# Fitting a nanobody to a strand edge on uracil-DNA glycosylase

An exposed protein strand poses two chemical problems at once. Its backbone needs well-aligned hydrogen bond partners to make up for displaced water, while the nonpolar side chains around it need a surface that matches their shape. Here a 126-residue nanobody faces such a site, flanked by helices, on a bacterial type-4 uracil-DNA glycosylase, an enzyme that removes uracil from DNA.

All structures and effects on binding described here come from computational prediction, not laboratory measurement.

Target: MPRENDLTPVFEGYLSTLRFLREMGIETLPLPKESPMPIHDEPVPSEPEPREERRDPALLLKELEEGLVNCTRCKLAKGRNKLVFGEGNPDADLMFVGEGPGRDEDIQGRPFVGRAGQLLTRIINAMKMKRSDVYIANIVKCRPPNNRNPEPDEVLACKPFLMKQIEIIRPRVICALGSVAFQNLMETKASISKFRGTLYPWRDEIFIIPTFHPAFLLRNPKKKREVWEDMQKIMAFLSKGGV

Starting nanobody: QVQLQESGGGLVQAGGSLRLSCAASGNINDNTYFGWYRQAPGKERELVASIINGELTKYADSVKGRFTISRDNAKNTVYLQMNSLKPEDTAVYYCAAQVITGGIVKRSGVSGMDYWGQGTQVTVSS

In silico complex, binder last:
């Protein structure tokens, strides 16, 4: 039986977890109990086609990353500590795409590892998944000065590498985190508030669902519930085989 | 229970402009997916442009920069402004709609549309 207002160190982490669940509107603890390896119980009708060249996605992503190690295609290269390529499952059904690296990401060379990234990790765990089950990337791969939004020329130079990552991974769903990711993937100036929470067909077999960026949730805890609703739509979509 | 009525088709010289209108009525809302499709003789019906909520638009590559889709929510009317018309744009143009339920937009192929208009002929002469 959890106790409120208990300040003992024993319950400090527990209280933080309960607050997170309460803020997200999670009524039960959805921690993973078993492997997220779904049994394929419904055949997907597919055209009989010669199997396309079988390419190892992990190898292709590694080759792409190696080609970027000294990238200077835009002015963000001058201020970066480390290029933040992206990370996760090379065959992920679900990708998260954010704006670009912050301070902690730039130092560690990994996406979403600062405060906002830790919130994203908790959301992924609430979905009964690990970061290693998904793929996480950004529109730009180098930290903008003072965490400003990336400029159009920076996006133009860098977004093609994100597009190659998407082609290699072939996710079923891309979750666009925040306005910069949403607007650049959907090529729109529309407000994310108006469009979040709906799965839109994007390219071929891929759907995009826009949602609020985790950094926005740190300042606006009431919006966490809406993001959890969006995650539930992702989970429901993925469980049905992706129509 | 959505009804769609196209108008504005006709004959126009190459390089000219036309504006198609689609008056929508019935059980529609701001999130209704509207699309303009066209079918030339002997060809399959294809997406020309789509709009969700008046803002989220998509265009076929063959019409980008020449055609503009828009929606007047007050009149429940969807427009297709067609500029710099070419003989290859000659087709019957159809307005179509999908009512979005469950937070999933169906793929924009012909089979994903729930409602269709009767079509309006656009003929571009050289």
């Amino acid at each position: 039986m959890p106790r409120e207002n208990d300040l003992t160190p024993v319950f400090e982490g527990y209280l933080s977890t309960l607050r997170f669940l309460r803020e997200m509107g999670i009524e039960t603890l959805p921690l993973p109990k078993e492997s997220p390896m779904p049994i394929h119980d419904e055949p997907v009708p597919s055209e009989p086609e010669p199997r396309e060249e079988r390419r190892d996605p992990a190898l292709l992503l590694k080759e792409l990353e190696e080609g970027l190690v000294n990238c200077t295609r835009c002015k963000l290269a001058k201020g970066r500590n480390k290029l933040v390529f992206g990370e996760g499952n090379p065959d992920a059904d679900l990708m998260f795409v954010g704006e670009g690296p912050g301070r902690d990401e730039d130092i560690q060379g990994r996406p979403f590892v600062g405060r906002a990234g830790q919130l994203l990790t908790r959301i992924i765990n609430a979905m009964k998944m690990k970061r290693s089950d998904v793929y996480i990337a950004n529109i730009v791969k180098c930290r903008p000065p003072n965490n400003r939004n990336p400029e159009p020329d920076e996006v133009l130079a860098c977004k093609p590498f994100l597009m190659k990552q998407i082609e290699i991974i072939r996710p079923r769903v891309i979750c666009a985190l925040g306005s910069v990711a949403f607007q650049n993937l959907m090529e729109t100036k529309a407000s994310i508030s108006k469009f979040r929470g709906t799965l839109y067909p994007w390219r071929d077999e891929i759907f995009i669902i826009p949602t609020f960026h985790p950094a926005f949730l740190l300042r606006n805890p009431k919006k966490k519930r809406e993001v959890w609703e969006d995650m539930q739509k992702i989970m429901a979509f993925l469980s049905k085989g992706g129509v | 229970q959505v009804q769609l009525q196209e108008s504005g088709g006709g004959l126009v010289q190459a390089g000219g402009s036309l504006r198609l209108s689609c008056a929508a009525s019935g059980n529609i809302n701001d999130n209704t997916y509207f699309g303009w499709y066209r079918q030339a003789p002997g060809k399959e019906r294809e997406l020309v442009a789509s709009i969700i909520n008046g803002e989220l638009t998509k265009y076929a590559d063959s019409v980008k920069g020449r055609f503009t889709i828009s929606r007047d929510n007050a009149k429940n009317t969807v427009y297709l402004q067609m500029n710099s018309l070419k003989p290859e744009d000659t087709a019957v143009y159809y307005c179509a709609a999908q009512v979005i339920t469950g937070g999933i937009v169906k793929r924009s192929g012909v089979s994903g549309m729930d409602y269709w208009g009767q079509g309006t002929q656009v003929t571009v002469s050289s």

Numbering is sequential along each chain and follows no antibody scheme. Initially, the binder's CDR2 loop lies against target Lys194, Phe195 and Tyr200. In CDR3, binder Gly103 and Val105 form backbone-to-backbone hydrogen bonds with target Leu199. Each candidate is made from the best design so far, called the parent, and compared with it.

## The CDR2 turn and the CDR3 strand

Could N53G+I104L boost the nanobody's predicted affinity?

Result: Yes, binding is predicted to improve. Binder Leu104 keeps isoleucine's contact with target Leu199 and also reaches Phe207 and Phe237, plausibly burying more nonpolar surface. Binder Gly53 trades asparagine's packing against target Lys194 and Phe195 for a backbone hydrogen bond to Lys194, while binder Leu56 picks up target Phe182. Either mutation could be responsible, and both carry forward.

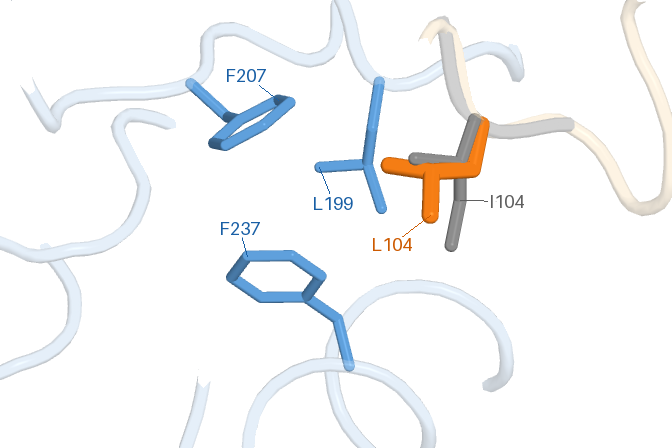
I104L beside target Leu199, Phe207 and Phe237, with the old side chain gray, the new one orange and target residues blue. Each close-up shows one of several predicted models, with close polar atoms joined by dashes; the discussion ignores those that don't recur across predictions.

Is G53E+G102S good or bad for modelled binding?

Result: Bad, according to the prediction, so the parent stays. Binder Glu53 retains the hydrogen bond to target Lys194 and adds contact with Phe195. Binder Ser102 loses glycine's faint contact with target Lys233. Glycine allows backbone shapes that other residues resist, so either replacement may strain its loop.

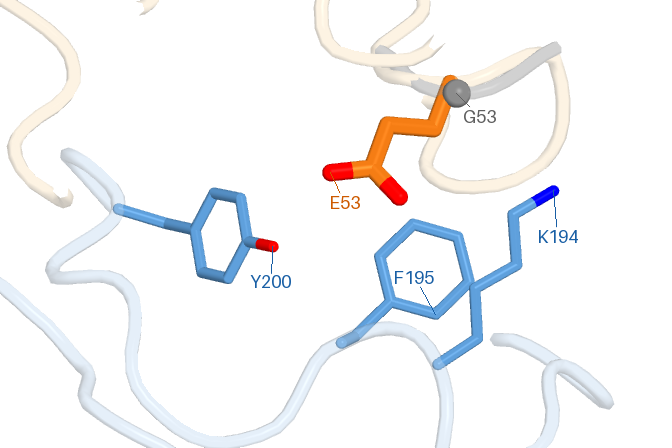
G53E with target Lys194, Phe195 and Tyr200.

How does the V105L+S108W candidate compare with the parent?

Result: It is predicted to bind more weakly and is dropped. Binder Leu105 makes the same contacts as valine, and Trp108 rests on target Pro201, which serine only grazes. Binder Leu56 loses target Phe182, but the contacts do not clearly explain the decline.

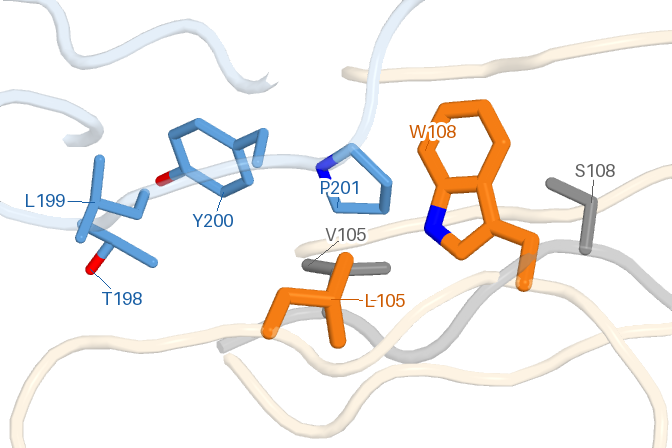
V105L+S108W along the target stretch from Thr198 to Pro201.

Is G53N+R107N an upgrade over the parent?

Result: No, it is a predicted downgrade, and neither mutation is kept. Restoring binder Asn53 exchanges the hydrogen bond to target Lys194 for the original packing. In the parent, binder Arg107 forms a salt bridge and a hydrogen bond with target Glu205 and lies against Phe207, whereas the shorter, neutral Asn107 merely brushes Pro201. Binder Leu56 also loses target Phe182, so the cost could lie in either loop.

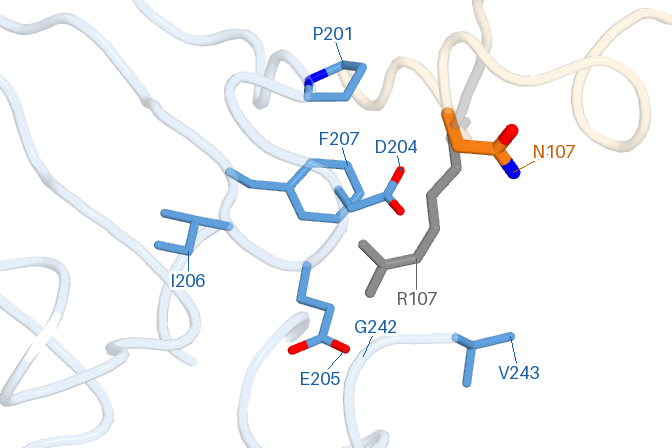
R107N near target Pro201, Glu205 and Phe207.

Would G53A+G102T make a stronger or a weaker candidate?

Result: Far weaker, the model suggests, and the parent stands. Binder Ala53 keeps the hydrogen bond to target Lys194 and gains Phe195, while binder Thr102 loses the slight contact with target Lys233. These small changes do not explain so large a drop. The same two glycines are replaced again, which points tentatively to loop geometry.

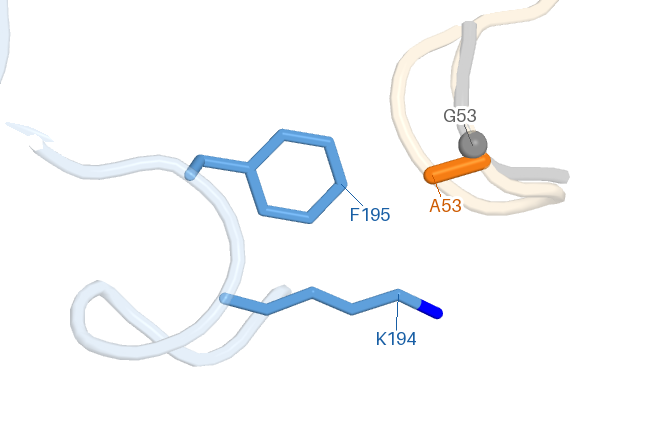
G53A with target Lys194 and Phe195.

Could G103S+V105W raise the computed affinity?

Result: No, predicted binding falls sharply, and the pair is discarded. Binder Ser103 keeps its backbone bond to target Leu199 and adds Lys233. Binder Trp105 spreads across target Thr198 to Pro201 but loses valine's backbone bond to Leu199. Although binder Ser108 gains packing with target Pro201, binder Leu104 and Arg107 lose theirs with target Phe207 and Glu205, respectively. The bulky indole may be prying the paired strands apart.

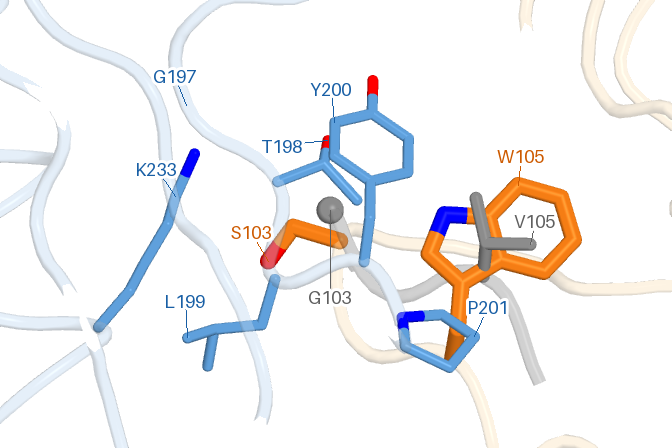
G103S+V105W with target Thr198, Leu199, Tyr200, Pro201 and Lys233.

## Around the rim of the site

Good or bad for predicted binding: Y33P+S108Y?

Result: Good, in the model, and both mutations join the parent. Binder Tyr108 settles against target Pro201, where serine makes only glancing contact, and aromatic rings often pair well with proline. Binder position 33 has no stable target contact before or after. Since Trp108 also meets Pro201 in a losing candidate, that contact alone guarantees nothing, and Pro33 may contribute by shaping CDR1.

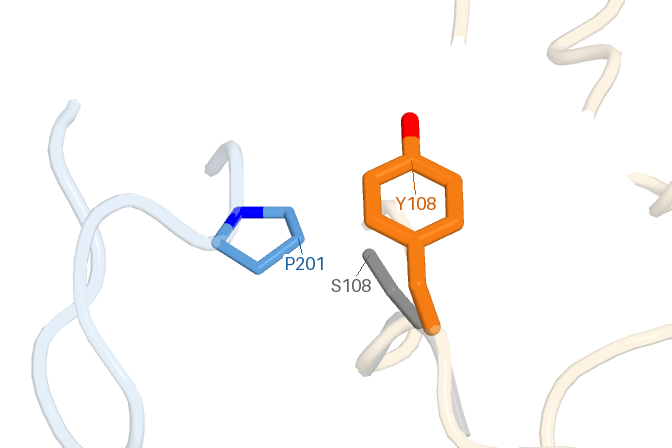
S108Y next to target Pro201.

How does T101V+V110P bind relative to the parent?

Result: It is expected to bind about equally well, so the parent is retained. Neither binder position engages the target steadily, before or after mutation. Binder Arg107 gains contact with target Val243, to no evident benefit.

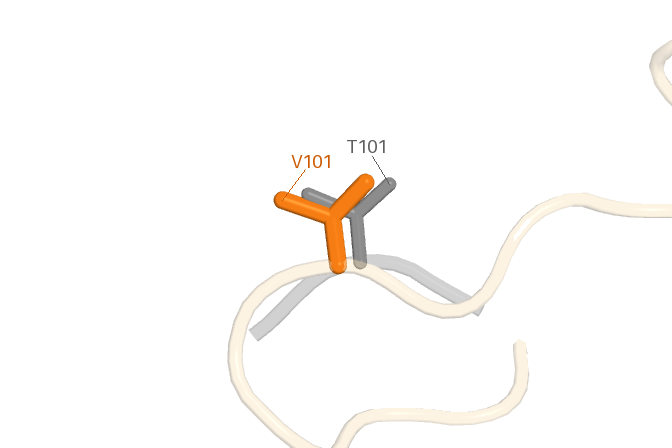
T101V, with no target residue close enough to be drawn.

Is K106R+R107S an upgrade for binding?

Result: Yes, it is a predicted upgrade and becomes the parent. Binder Arg106 skims target Pro201, as lysine does, and now Phe207 too. Binder Ser107 gives up arginine's contacts with target Glu205 and Phe207, salt bridge included, and binder Leu56 loses target Phe182. In return, binder Asn31 and Tyr108 form hydrogen bonds to the backbones of target Lys194 and Pro201, respectively. Exposed salt bridges often contribute little, so the new bonds may outweigh the losses.

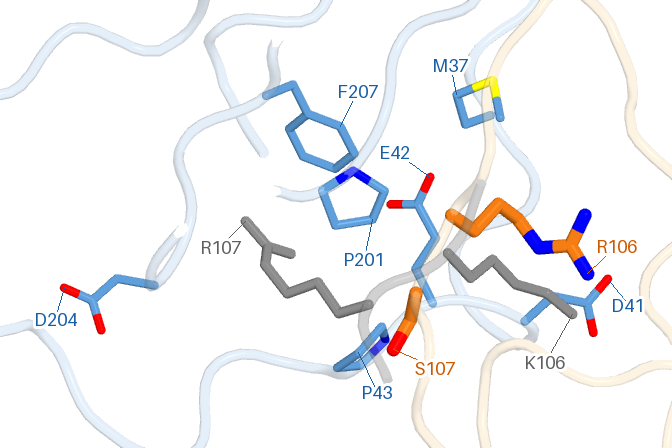
K106R+R107S with nearby target residues, including Pro201, Asp204 and Phe207.

## The loops facing target Lys194 and Phe195

Would E55Q+S111N be a stronger or a weaker candidate?

Result: Neither. It is modelled as roughly equivalent and is not adopted. Binder Gln55 lies against target Ala190 and Phe195 just as glutamate does, suggesting that the negative charge is dispensable. Binder position 111 still makes no lasting contact.

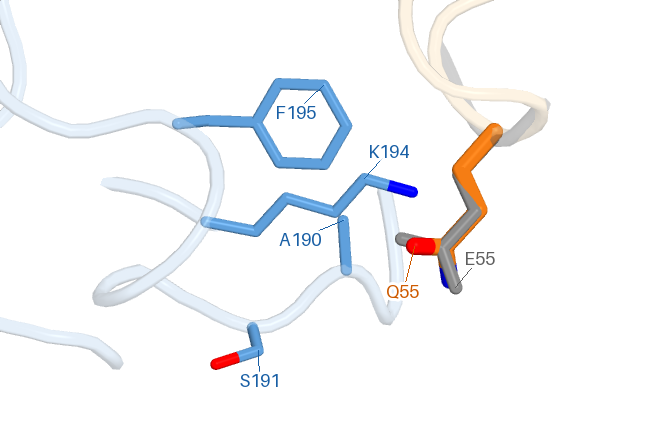
E55Q with target Ala190, Ser191, Lys194 and Phe195.

Could I52M+Y108V tighten the modelled grip on the target?

Result: No, it is predicted to loosen it, and the parent stays. Binder Met52 extends isoleucine's contact with target Tyr200 to Pro201, and binder Leu56 gains target Met186. However, binder Val108 has neither ring nor hydroxyl, and loses tyrosine's hydrogen bond and close packing with Pro201. The bond from binder Asn31 to target Lys194 also disappears.

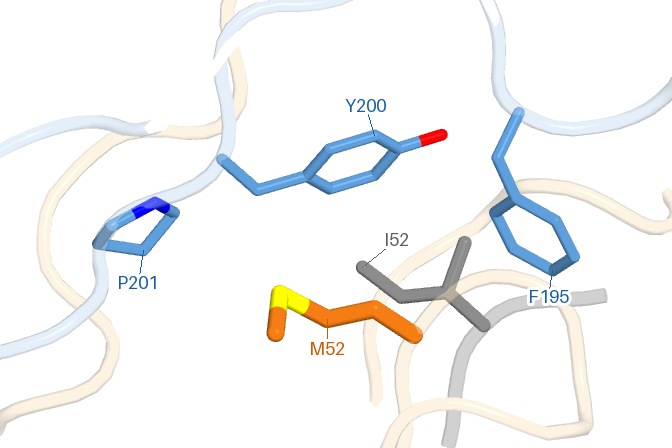
I52M with target Phe195, Tyr200 and Pro201.

Is G53Q+L56I good or bad for computed binding?

Result: Bad, by prediction, so neither mutation carries forward. Binder Gln53 contacts target Lys194 and Phe195 and bonds to the Lys194 backbone, but the bonds made by binder Gly53 and Asn31 are gone. Binder Ile56 keeps target Phe195 while trading Thr188 and Tyr200 for Met186, and binder Ile52 gains Phe195. Isoleucine branches closer to the backbone than leucine and may fit position 56 less well.

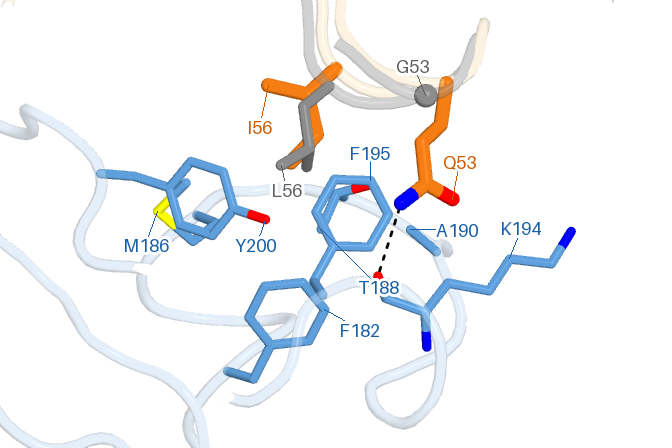
G53Q+L56I among target Met186, Thr188, Lys194, Phe195 and Tyr200.

How does G53I+R106K fare against the parent?

Result: Its computed binding is weaker, and it is set aside. Binder Lys106 makes the same light contacts as arginine, which casts suspicion on Ile53. That residue presses against target Lys194 and Phe195 without glycine's hydrogen bond. Binder Asn31 loses its bond too, and Leu56 exchanges target Thr188 and Tyr200 for Met186.

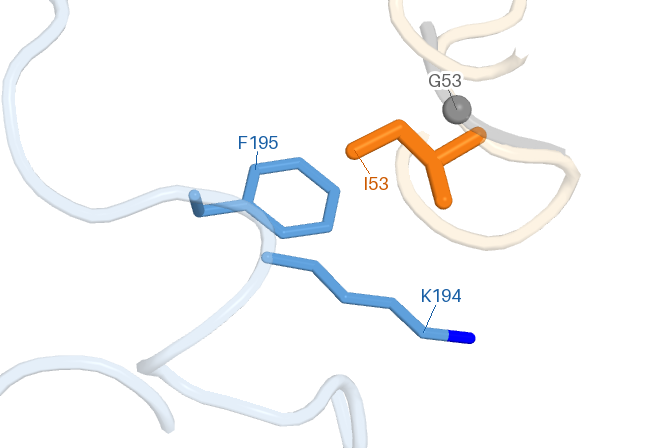
G53I beside target Lys194 and Phe195.

Is N31L+S107G an upgrade over the parent?

Result: No, the prediction is a sideways move, leaving the parent in place. Binder Leu31 replaces asparagine's hydrogen bond to target Lys194 with packing against Lys194 and Phe195, possibly an even trade. Binder Gly107, like serine, hardly reaches target Pro201.

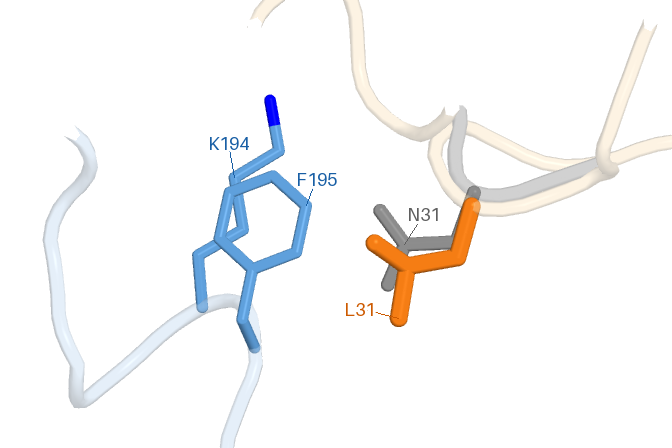
N31L with target Lys194 and Phe195.

Would G53I+Y108A give a stronger or a weaker candidate?

Result: Weaker, the model indicates, so the parent holds. The nanobody shifts position, with Ile53 losing glycine's hydrogen bond and meeting target Phe182, Met186, Thr188 and Phe195. Binder Ala108 lets go of target Pro201. Binder Asp30 gains a salt bridge to target Lys194 and contact with Phe195, but binder Asn31 loses its hydrogen bond and Glu55 its packing. The new contacts apparently fail to repay those lost.

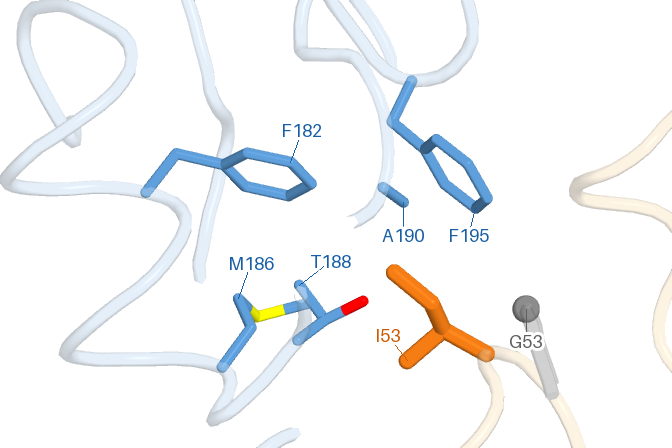
G53I with target Phe182, Met186, Thr188, Ala190 and Phe195, the old binder overlaid on the new pose.

## What this target wants

The best design carries Y33P+N53G+I104L+K106R+R107S+S108Y. It is predicted to bind far better than the starting nanobody, and its interface is modelled with confidence.

Final nanobody: QVQLQESGGGLVQAGGSLRLSCAASGNINDNTPFGWYRQAPGKERELVASIIGGELTKYADSVKGRFTISRDNAKNTVYLQMNSLKPEDTAVYYCAAQVITGGLVRSYGVSGMDYWGQGTQVTVSS

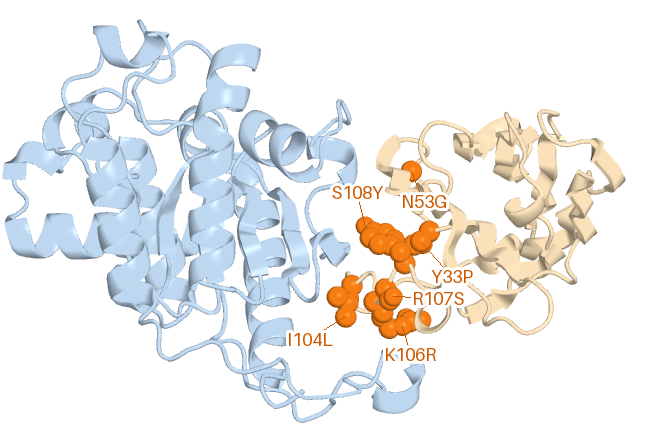
The whole final complex, with the target pale blue, the binder pale orange and side chains that differ from the start shown as orange spheres.

The predictions favor a CDR3 that pairs with the backbone of target Leu199 through binder Gly103 and a compact Val105. Between them, leucine at 104 reaches the nonpolar patch of target Leu199, Phe207 and Phe237. Tyrosine at binder position 108 offers target Pro201 both a ring and a hydrogen bond, while position 107 can be small, at least alongside Arg106.

In CDR2, the favored arrangement has aliphatic Ile52 and Leu56 against target Tyr200, with Leu56 also covering Phe195, and glycine at binder position 53. Every candidate that replaces this glycine is predicted to bind worse, even with added contacts. Binder positions 31 and 55 appear more tolerant.

The predictions argue against side chains at binder position 53 and perhaps 102, extra bulk at 105, and small aliphatic residues at 108. Because the mutations come in pairs, each of these single-position preferences remains an inference.